# Mutating a nanobody against a DUF4325 domain-containing protein

The target is a DUF4325 domain-containing protein from the Patescibacteria group.

Target sequence: MTLRLVKFGPILNSRPAGREVVLRAKQILNGFTDTYVQLDFSSVEVLTPSFADEFIKGLKNEYADKKATHMEFEKNVVIKETLALLGFI

Starting nanobody, numbered sequentially along the chain: QVQLVESGGGLVQAGGSLRLSCAASGSLATASVFGWYRQAPGKERELVAAIFSRINSNYYADSVKGRFTISRDNAKNTVYLQMNSLKPEDTAVYYCAAVDSLTFKLYWGQGTQVTVSS

Predicted structure:
């Protein structure tokens, strides 16, 4: 399953927005039996540390026991640096 | 050999100021991303400020906006955190962090204690 973050907007920039997107992602993922989710940050223009921290921690809490998350950021070095600073890659 | 070395922590009265320093060496001296984290007792480590040099932009957590300023002196390979209007809730161990630009590995300093008394 691939979750395309740009569908929630090209600018992802607050903790409340991160929590909202976690809730939306859970609704999408409840229909799957797959053991992993691929996160796709393609076409996202801004990913702030606040949003990333809230979203990824919320998603991992939901899938902590048996699922792996793989992250795609294509060649966006700034998003990669943000995820690295937060310890997610 | 890579290193991040923090200094400048200490005890300060509420409303006071401190400046933390982080000296970077090796490949971290040219890192594109530096951050300051803090960890208060019983809490998770949180990012409070970061420099994203590729986009000439700084990040601040909401709890410190307007009070803390991150800056970098490339000639000295040093990143600073100027902390003004300090509050008791700013009490924590502060850690410098950097992302290696080639490996994207996250490196940490040893931490420096900041204690803000009422």
């Amino acid at each position: 399953m691939t979750l395309r973050l740009v569908k929630f907007g090209p600018i992802l920039n607050s903790r409340p927005a991160g929590r909202e997107v976690v809730l939306r992602a859970k609704q999408i993922l409840n229909g799957f039996t797959d053991t992993y989710v691929q996160l796709d940050f393609s076409s996202v223009e801004v990913l702030t540390p606040s949003f990333a921290d809230e979203f990824i921690k919320g998603l991992k809490n939901e899938y902590a026991d048996k699922k792996a998350t793989h992250m795609e950021f294509e060649k966006n070095v700034v998003i990669k640096e943000t995820l690295a600073l937060l310890g997610f890659i | 050999q890579v290193q991040l070395v923090e200094s400048g922590g200490g005890l300060v009265q509420a409303g006071g100021s401190l400046r933390l320093s982080c000296a970077a060496s090796g490949s971290l001296a040219t890192a594109s991303v530096f951050g300051w984290y803090r960890q208060a007792p019983g809490k998770e480590r949180e990012l409070v400020a970061a420099i994203f040099s590729r986009i000439n932009s700084n990040y601040y957590a909401d709890s410190v906006k307007g009070r803390f300023t991150i800056s970098r002196d490339n000639a000295k390979n040093t990143v600073y955190l100027q902390m003004n209007s300090l509050k008791p809730e700013d009490t924590a161990v502060y850690y410098c962090a950097a992302v290696d630009s080639l490996t994207f590995k996250l490196y940490w300093g040893q931490g420096t204690q900041v204690t803000v008394s009422s």

All structures and outcomes here are computational predictions about the binding interface, not measurements.

## 1. V33Y/L106I

The predicted interaction between the target and the V33Y/L106I variant suffers badly. In the starting binder, V33 in CDR1 rests against target E81 and L85, and L106 in CDR3 also meets L85. Tyrosine may be too bulky for the valine's place, but the variant has no reliable pose to confirm this. The starting design stays.

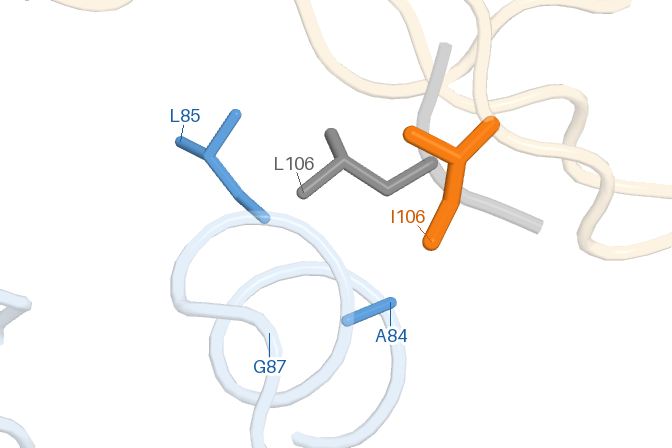
L106I overlaid on the starting pose, with the old side chain gray, the new one orange and target A84, L85 and G87 blue. In every panel, a dashed line is a polar contact in that particular model; only those that persist from model to model count as bonds in the text.

## 2. Y59R/F104N/L106T

Relative to the starting design, Y59R/F104N/L106T makes the predicted interaction much weaker and is dropped. Binder Y59 in CDR2 originally touches target P49, while F104 in CDR3 covers target V77, K80 and E81. The new contacts are uncertain, but small polar residues at 104 and 106 plausibly sacrifice hydrophobic packing.

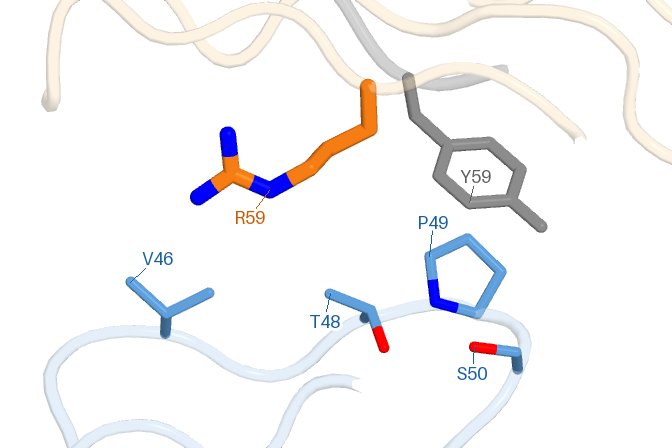
Y59R beside target V46, T48, P49 and S50.

## 3. G35I/I55L/Y59Q

Introducing G35I/I55L/Y59Q sharply lowers predicted affinity, so none is kept. Binder G35 only grazes target L85, and binder I55 lies against target V78. Glycine may leave room that isoleucine would crowd, although the variant cannot be placed with confidence.

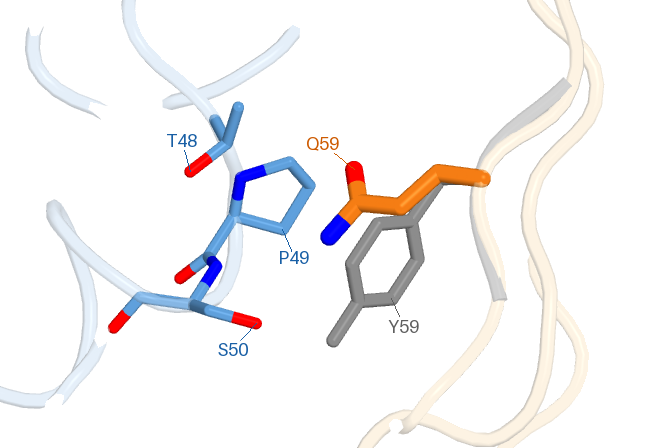
Y59Q overlaid on the starting pose, near target T48, P49 and S50.

## 4. S32H/R54Y/F104K

The modelled interaction suffers greatly with S32H/R54Y/F104K, which is discarded. Binder R54 contacts target V77 and V78 and forms a salt bridge with E81, which tyrosine cannot do. The F104 ring disappears too, and without a dependable pose the cause remains open.

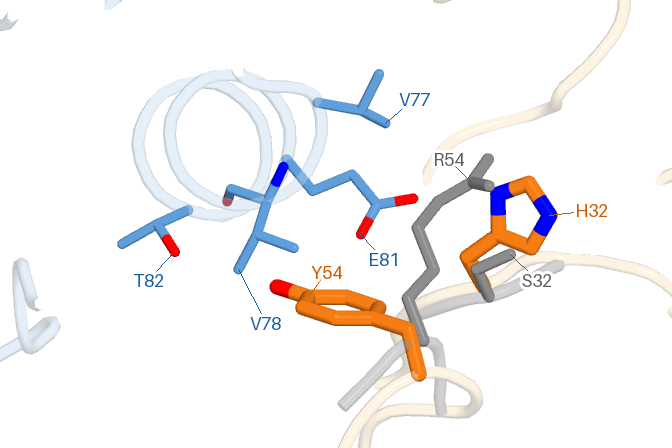
R54Y and S32H on the starting pose, with target V77, V78, E81 and T82.

## 5. G35R/F104W/L106Y

Compared with the starting design, G35R/F104W/L106Y makes computed binding far weaker and is rejected. All three side chains grow beside the target helix running through V77 and L85. Crowding is a reasonable guess, but no trustworthy pose emerges.

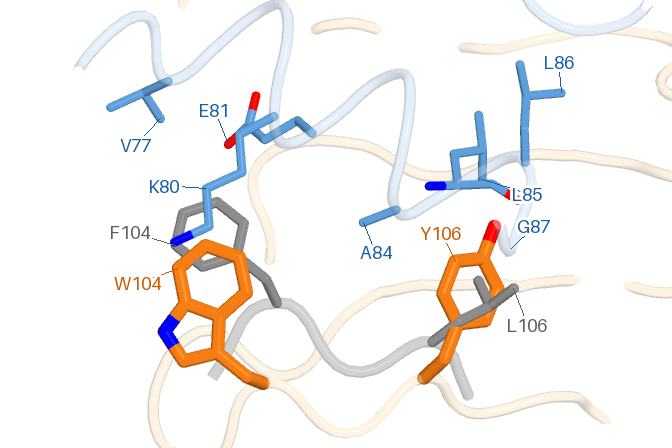
F104W and L106Y on the starting pose, near target V77, K80, E81, A84 and L85.

## 6. F52S/R54M/F104W

Introducing F52S/R54M/F104W greatly reduces expected affinity, and the starting design stands. Binder F52 in CDR2 spans target P49, T82 and L85. Serine probably cannot fill that space, and methionine lacks the charge of binder R54, though the resulting arrangement is unclear.

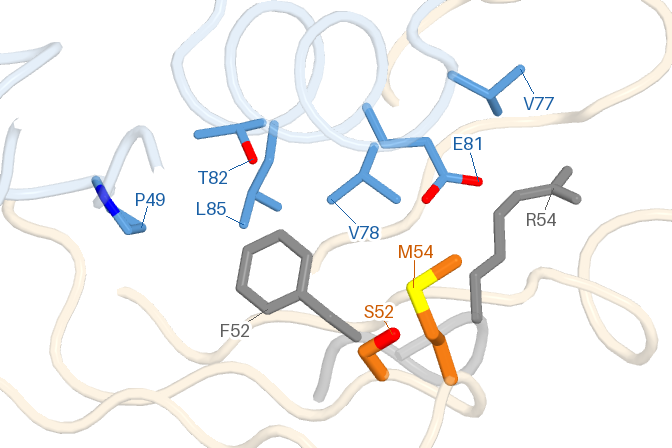
R54M and F52S on the starting pose, near target P49, V78, E81, T82 and L85.

## 7. S32R/R54L/Y59I

The predicted interaction suffers with S32R/R54L/Y59I, which is set aside. Binder S32 only brushes target E81. An arginine there might in principle replace the salt bridge lost from binder R54, but no reliable pose shows such a rescue.

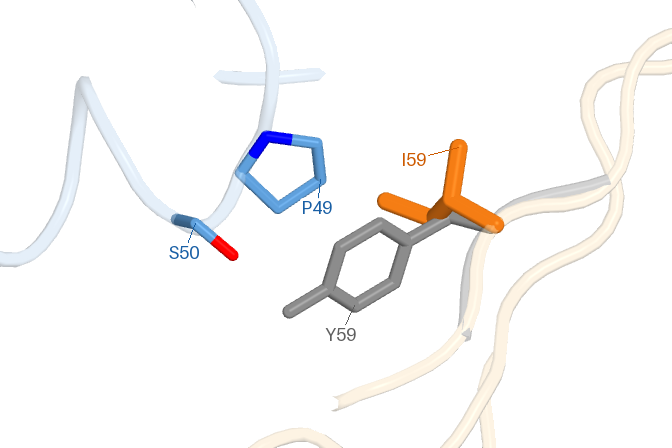
Y59I on the starting pose, beside target P49 and S50.

## 8. S32R/V33L/L106F

Against the starting design, S32R/V33L/L106F makes the modelled interaction much weaker and is dropped. Each mutation adds bulk around target E81 or L85. The new contacts cannot be assigned, but the result suggests limited room even for hydrophobic residues.

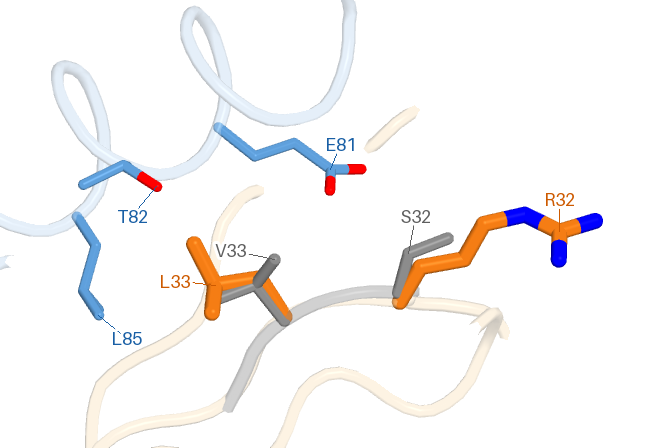
V33L and S32R on the starting pose, with target E81, T82 and L85.

## 9. V33F/F52Y/Y59R

Introducing V33F/F52Y/Y59R steeply decreases predicted affinity, so nothing carries forward. Binder position 33 again grows beside target E81 and L85, making it a suspect. With an uncertain pose, its effect cannot be separated from the two changes near target P49.

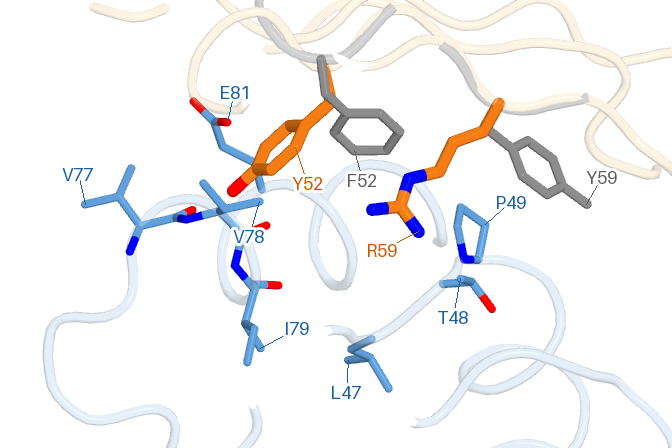
F52Y and Y59R on the starting pose, near target T48, P49, V78 and E81.

## 10. S32A/V99L/L106M

The computed interaction is essentially unaffected by S32A/V99L/L106M, and the starting design remains. Binder V99 touches target A84 and L85, whereas the longer L99 meets E81 and A84. Binder M106 keeps the contact with target L85, and A32 still only skims target E81. Meanwhile, binder R54 loses packing against target E81, and binder F104 against target V77, so gains and losses may cancel.

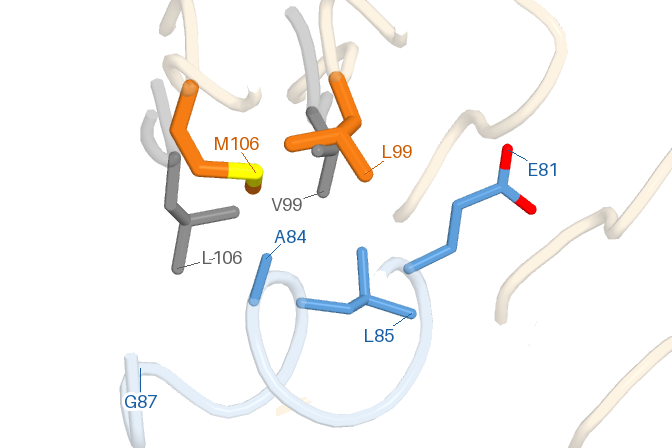
V99L and L106M with target E81, A84, L85 and G87.

## 11. S32R/G35M/V99N

Relative to the starting design, S32R/G35M/V99N makes predicted binding far weaker and is discarded. Asparagine puts a polar amide where valine met the nonpolar target A84 and L85, while methionine replaces the tiny binder G35. Either could hurt, but there is no dependable pose to inspect.

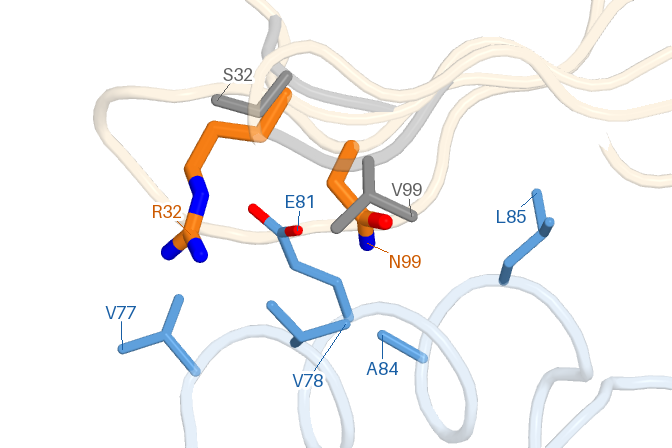
V99N and S32R on the starting pose, near target V77, V78, E81, A84 and L85.

## 12. V99L/F104Y

Introducing V99L/F104Y increases predicted affinity, making this the best design so far. Binder L99 again exchanges target L85 for E81 while keeping A84. Binder Y104 holds target K80 and E81 and trades V77 for A84, while binder R54 loses target V78.

Both new side chains now meet target A84, whose small methyl group lets larger neighbors approach the helix. Covering it may be the benefit. V99L brings no net gain with its partners in variant 10, so it cannot take the credit alone.

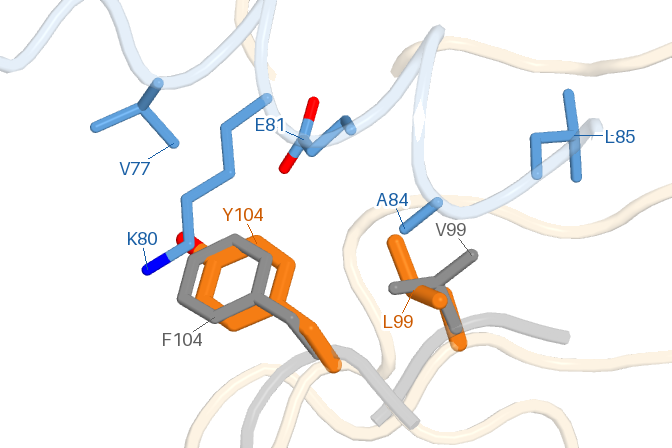
F104Y and V99L with target V77, K80, E81, A84 and L85.

## 13. F34Y/N56G/L99V

The modelled interaction suffers with F34Y/N56G/L99V, so variant 12 stays. Binder positions 34 and 56 make no lasting target contact before or after. V99 returns to target A84 and L85, binder Y104 picks up target V77, and binder Y59 loses a hydrogen bond to target S50. This fits a preference for leucine's reach at 99, although the other mutations could act indirectly.

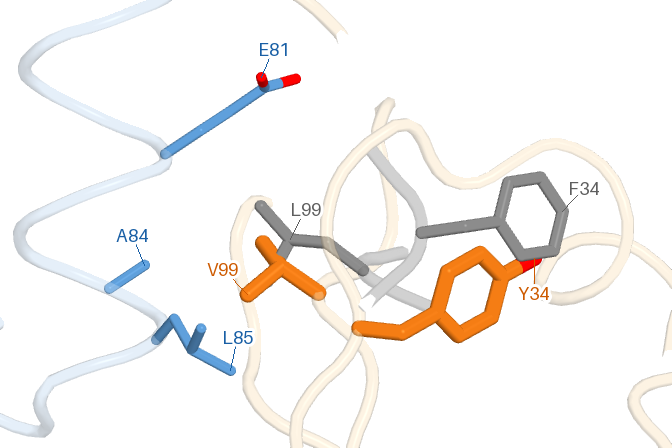
L99V and F34Y with target E81, A84 and L85.

## 14. R54A/Y104T

Relative to the best design so far, R54A/Y104T makes the predicted interaction neither clearly stronger nor weaker, and is not adopted. Binder A54 gives up target V77 and the E81 salt bridge. T104 retains target K80 and A84 and exchanges E81 for I89.

Binder S101 now hydrogen-bonds to target E81 and, through a backbone bond, to K80, while binder L47, F52 and Y59 each lose a contact. The new bonds may compensate, which suggests the salt bridge is replaceable.

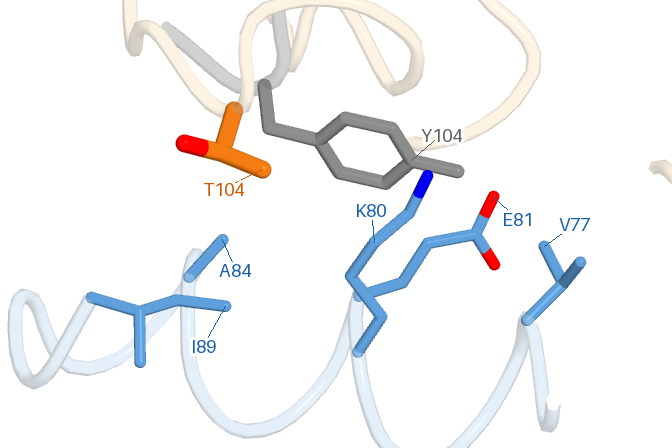
Y104T with target V77, K80, E81, A84 and I89.

## 15. A31S/F52Y/L106R

Introducing A31S/F52Y/L106R raises expected affinity, and all three carry forward. Binder F52 lay against target P49, E81, T82 and L85; Y52 instead touches V78 and hydrogen-bonds to T82. Binder R106 preserves the packing against target L85 and adds hydrogen bonds to the backbone of L85 and L86.

Arginine may suit this spot because its long stem can pack while its tip donates bonds to carbonyls exposed at the helix end. Binder S31 makes no persistent contact, and binder V33 loses target L85. The new hydrogen bonds probably drive the gain, though no mutation is tested alone.

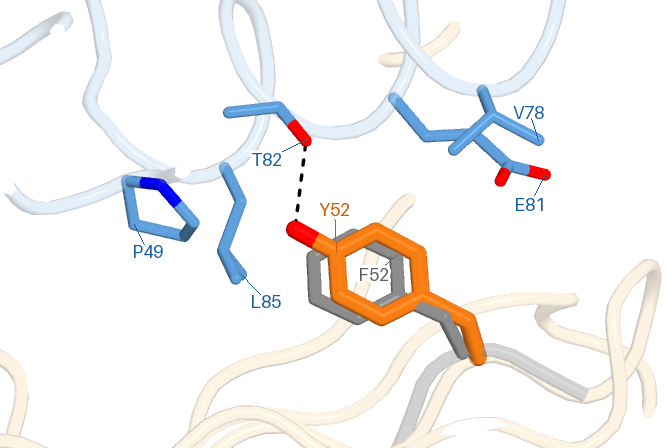
F52Y with target P49, V78, E81, T82 and L85.

## 16. G35R/Y59F/A97R

The computed interaction suffers severely with G35R/Y59F/A97R, leaving variant 15 in place. Binder G35 and A97 both sit at the fringe of target L85, where two large, charged side chains would probably fit poorly. Y59F also removes a hydroxyl near target P49 and S50. The variant's own contacts are unresolved.

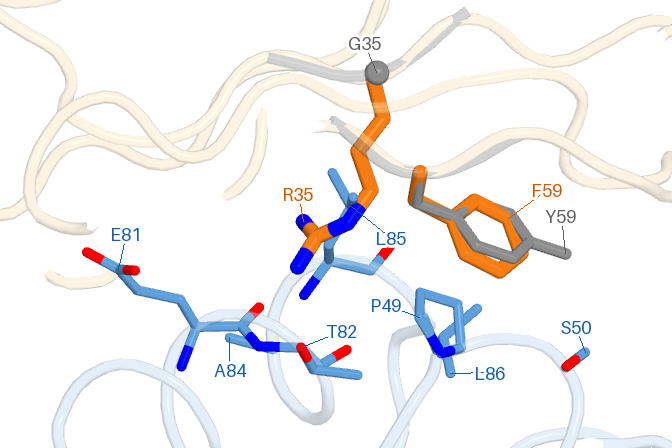
Y59F and G35R on the earlier design's pose, near target P49, S50, T82, L85 and L86.

## 17. Y52F/L99V/R106L

Compared with the best design so far, Y52F/L99V/R106L makes predicted binding much weaker and is rejected. These reversions restore the original hydrophobic contacts, all including target L85, but remove the hydrogen bonds from positions 52 and 106 to target T82, L85 and L86. Binder Y104 also slips from target A84 to V77. More packing around L85 apparently cannot make up for these losses.

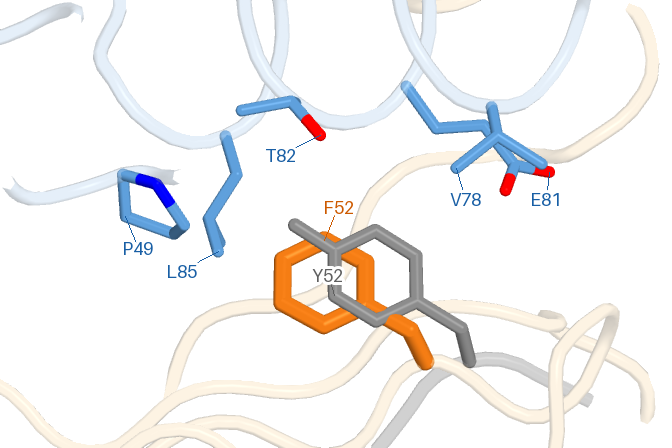
Y52F with target P49, V78, E81, T82 and L85.

## 18. S32G/Y59R/L102R

Introducing S32G/Y59R/L102R increases modelled affinity, giving a new best design so far. Binder R59 lies against target P49 and the loop residue T48, where tyrosine met P49 and S50. G32 gives up a hydrogen bond that serine had formed with target E81, and position 102 makes no stable contact either way.

Binder V33 regains target L85, but binder E44 loses a salt bridge to target K57, and binder L47 loses target L86. These mixed changes do not clearly explain the gain. Y59R also appears in variants 2 and 9, so a poor combination need not condemn each of its mutations.

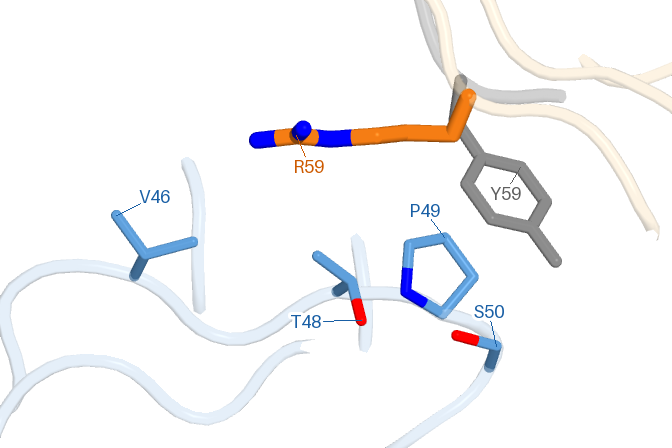
Y59R with target V46, T48, P49 and S50.

## 19. V33M/Y52Q/L99F

The predicted interaction suffers heavily with V33M/Y52Q/L99F, which is dropped. Glutamine removes the binder's ring beside target V78 and T82, while positions 33 and 99 grow beside target E81. Lost packing and crowding are both plausible, but no reliable pose distinguishes them.

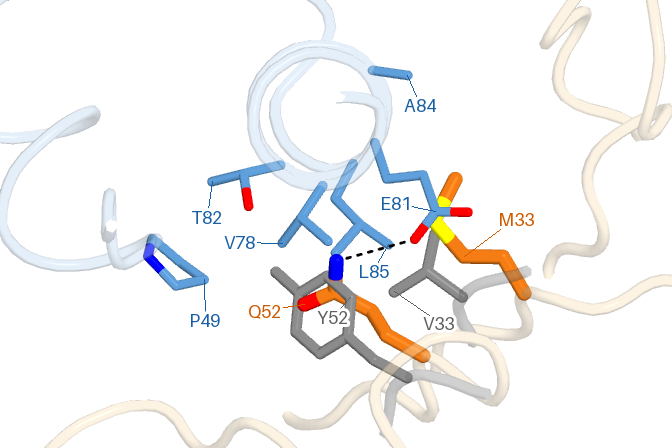
Y52Q and V33M on the earlier design's pose, near target V78, E81, T82, A84 and L85.

## What the predictions favor

Variant 18 is the best overall, carrying A31S/S32G/F52Y/Y59R/V99L/L102R/F104Y/L106R. Its predicted interaction is far better than the starting design's, with moderate confidence in the modelled interface.

Final sequence: QVQLVESGGGLVQAGGSLRLSCAASGSLATSGVFGWYRQAPGKERELVAAIYSRINSNRYADSVKGRFTISRDNAKNTVYLQMNSLKPEDTAVYYCAALDSRTYKRYWGQGTQVTVSS

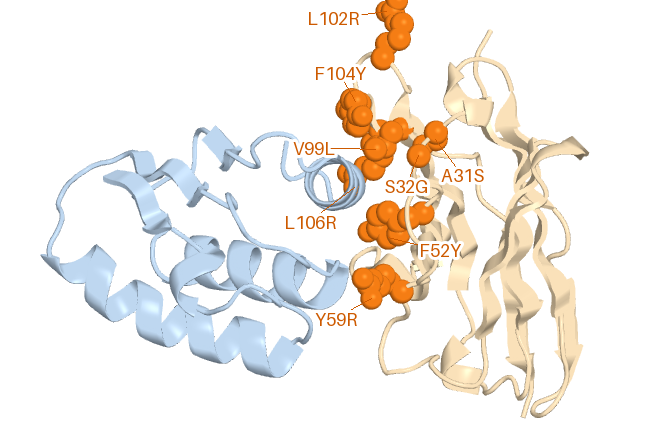
The whole final complex, with the target pale blue, the binder pale orange and side chains that differ from the start as orange spheres.

The predictions favor a binder that covers the target helix from V77 to L86 and combines packing with hydrogen bonds. In the binder, that means tyrosine at 52 to bond with target T82, and arginine at 106 to join framework Y37 in bonding to the backbone at the helix end. Leucine at 99 and tyrosine at 104 together cover target K80, E81 and A84. Binder L47 and R59 meet target P49, and binder R54 and I55 meet target V78, although R54 and Y104 can be exchanged together for smaller residues with little predicted change.

The predictions disfavor enlarging binder V33 or G35 beside target L85: every variant that does so fares far worse. Variants that remove the ring at 52, or put a short polar residue at 99 or 106, also fare poorly. Because the mutations always come in groups, these preferences are inferences, but they point to small residues where the helix comes closest and longer, hydrogen-bonding side chains around them.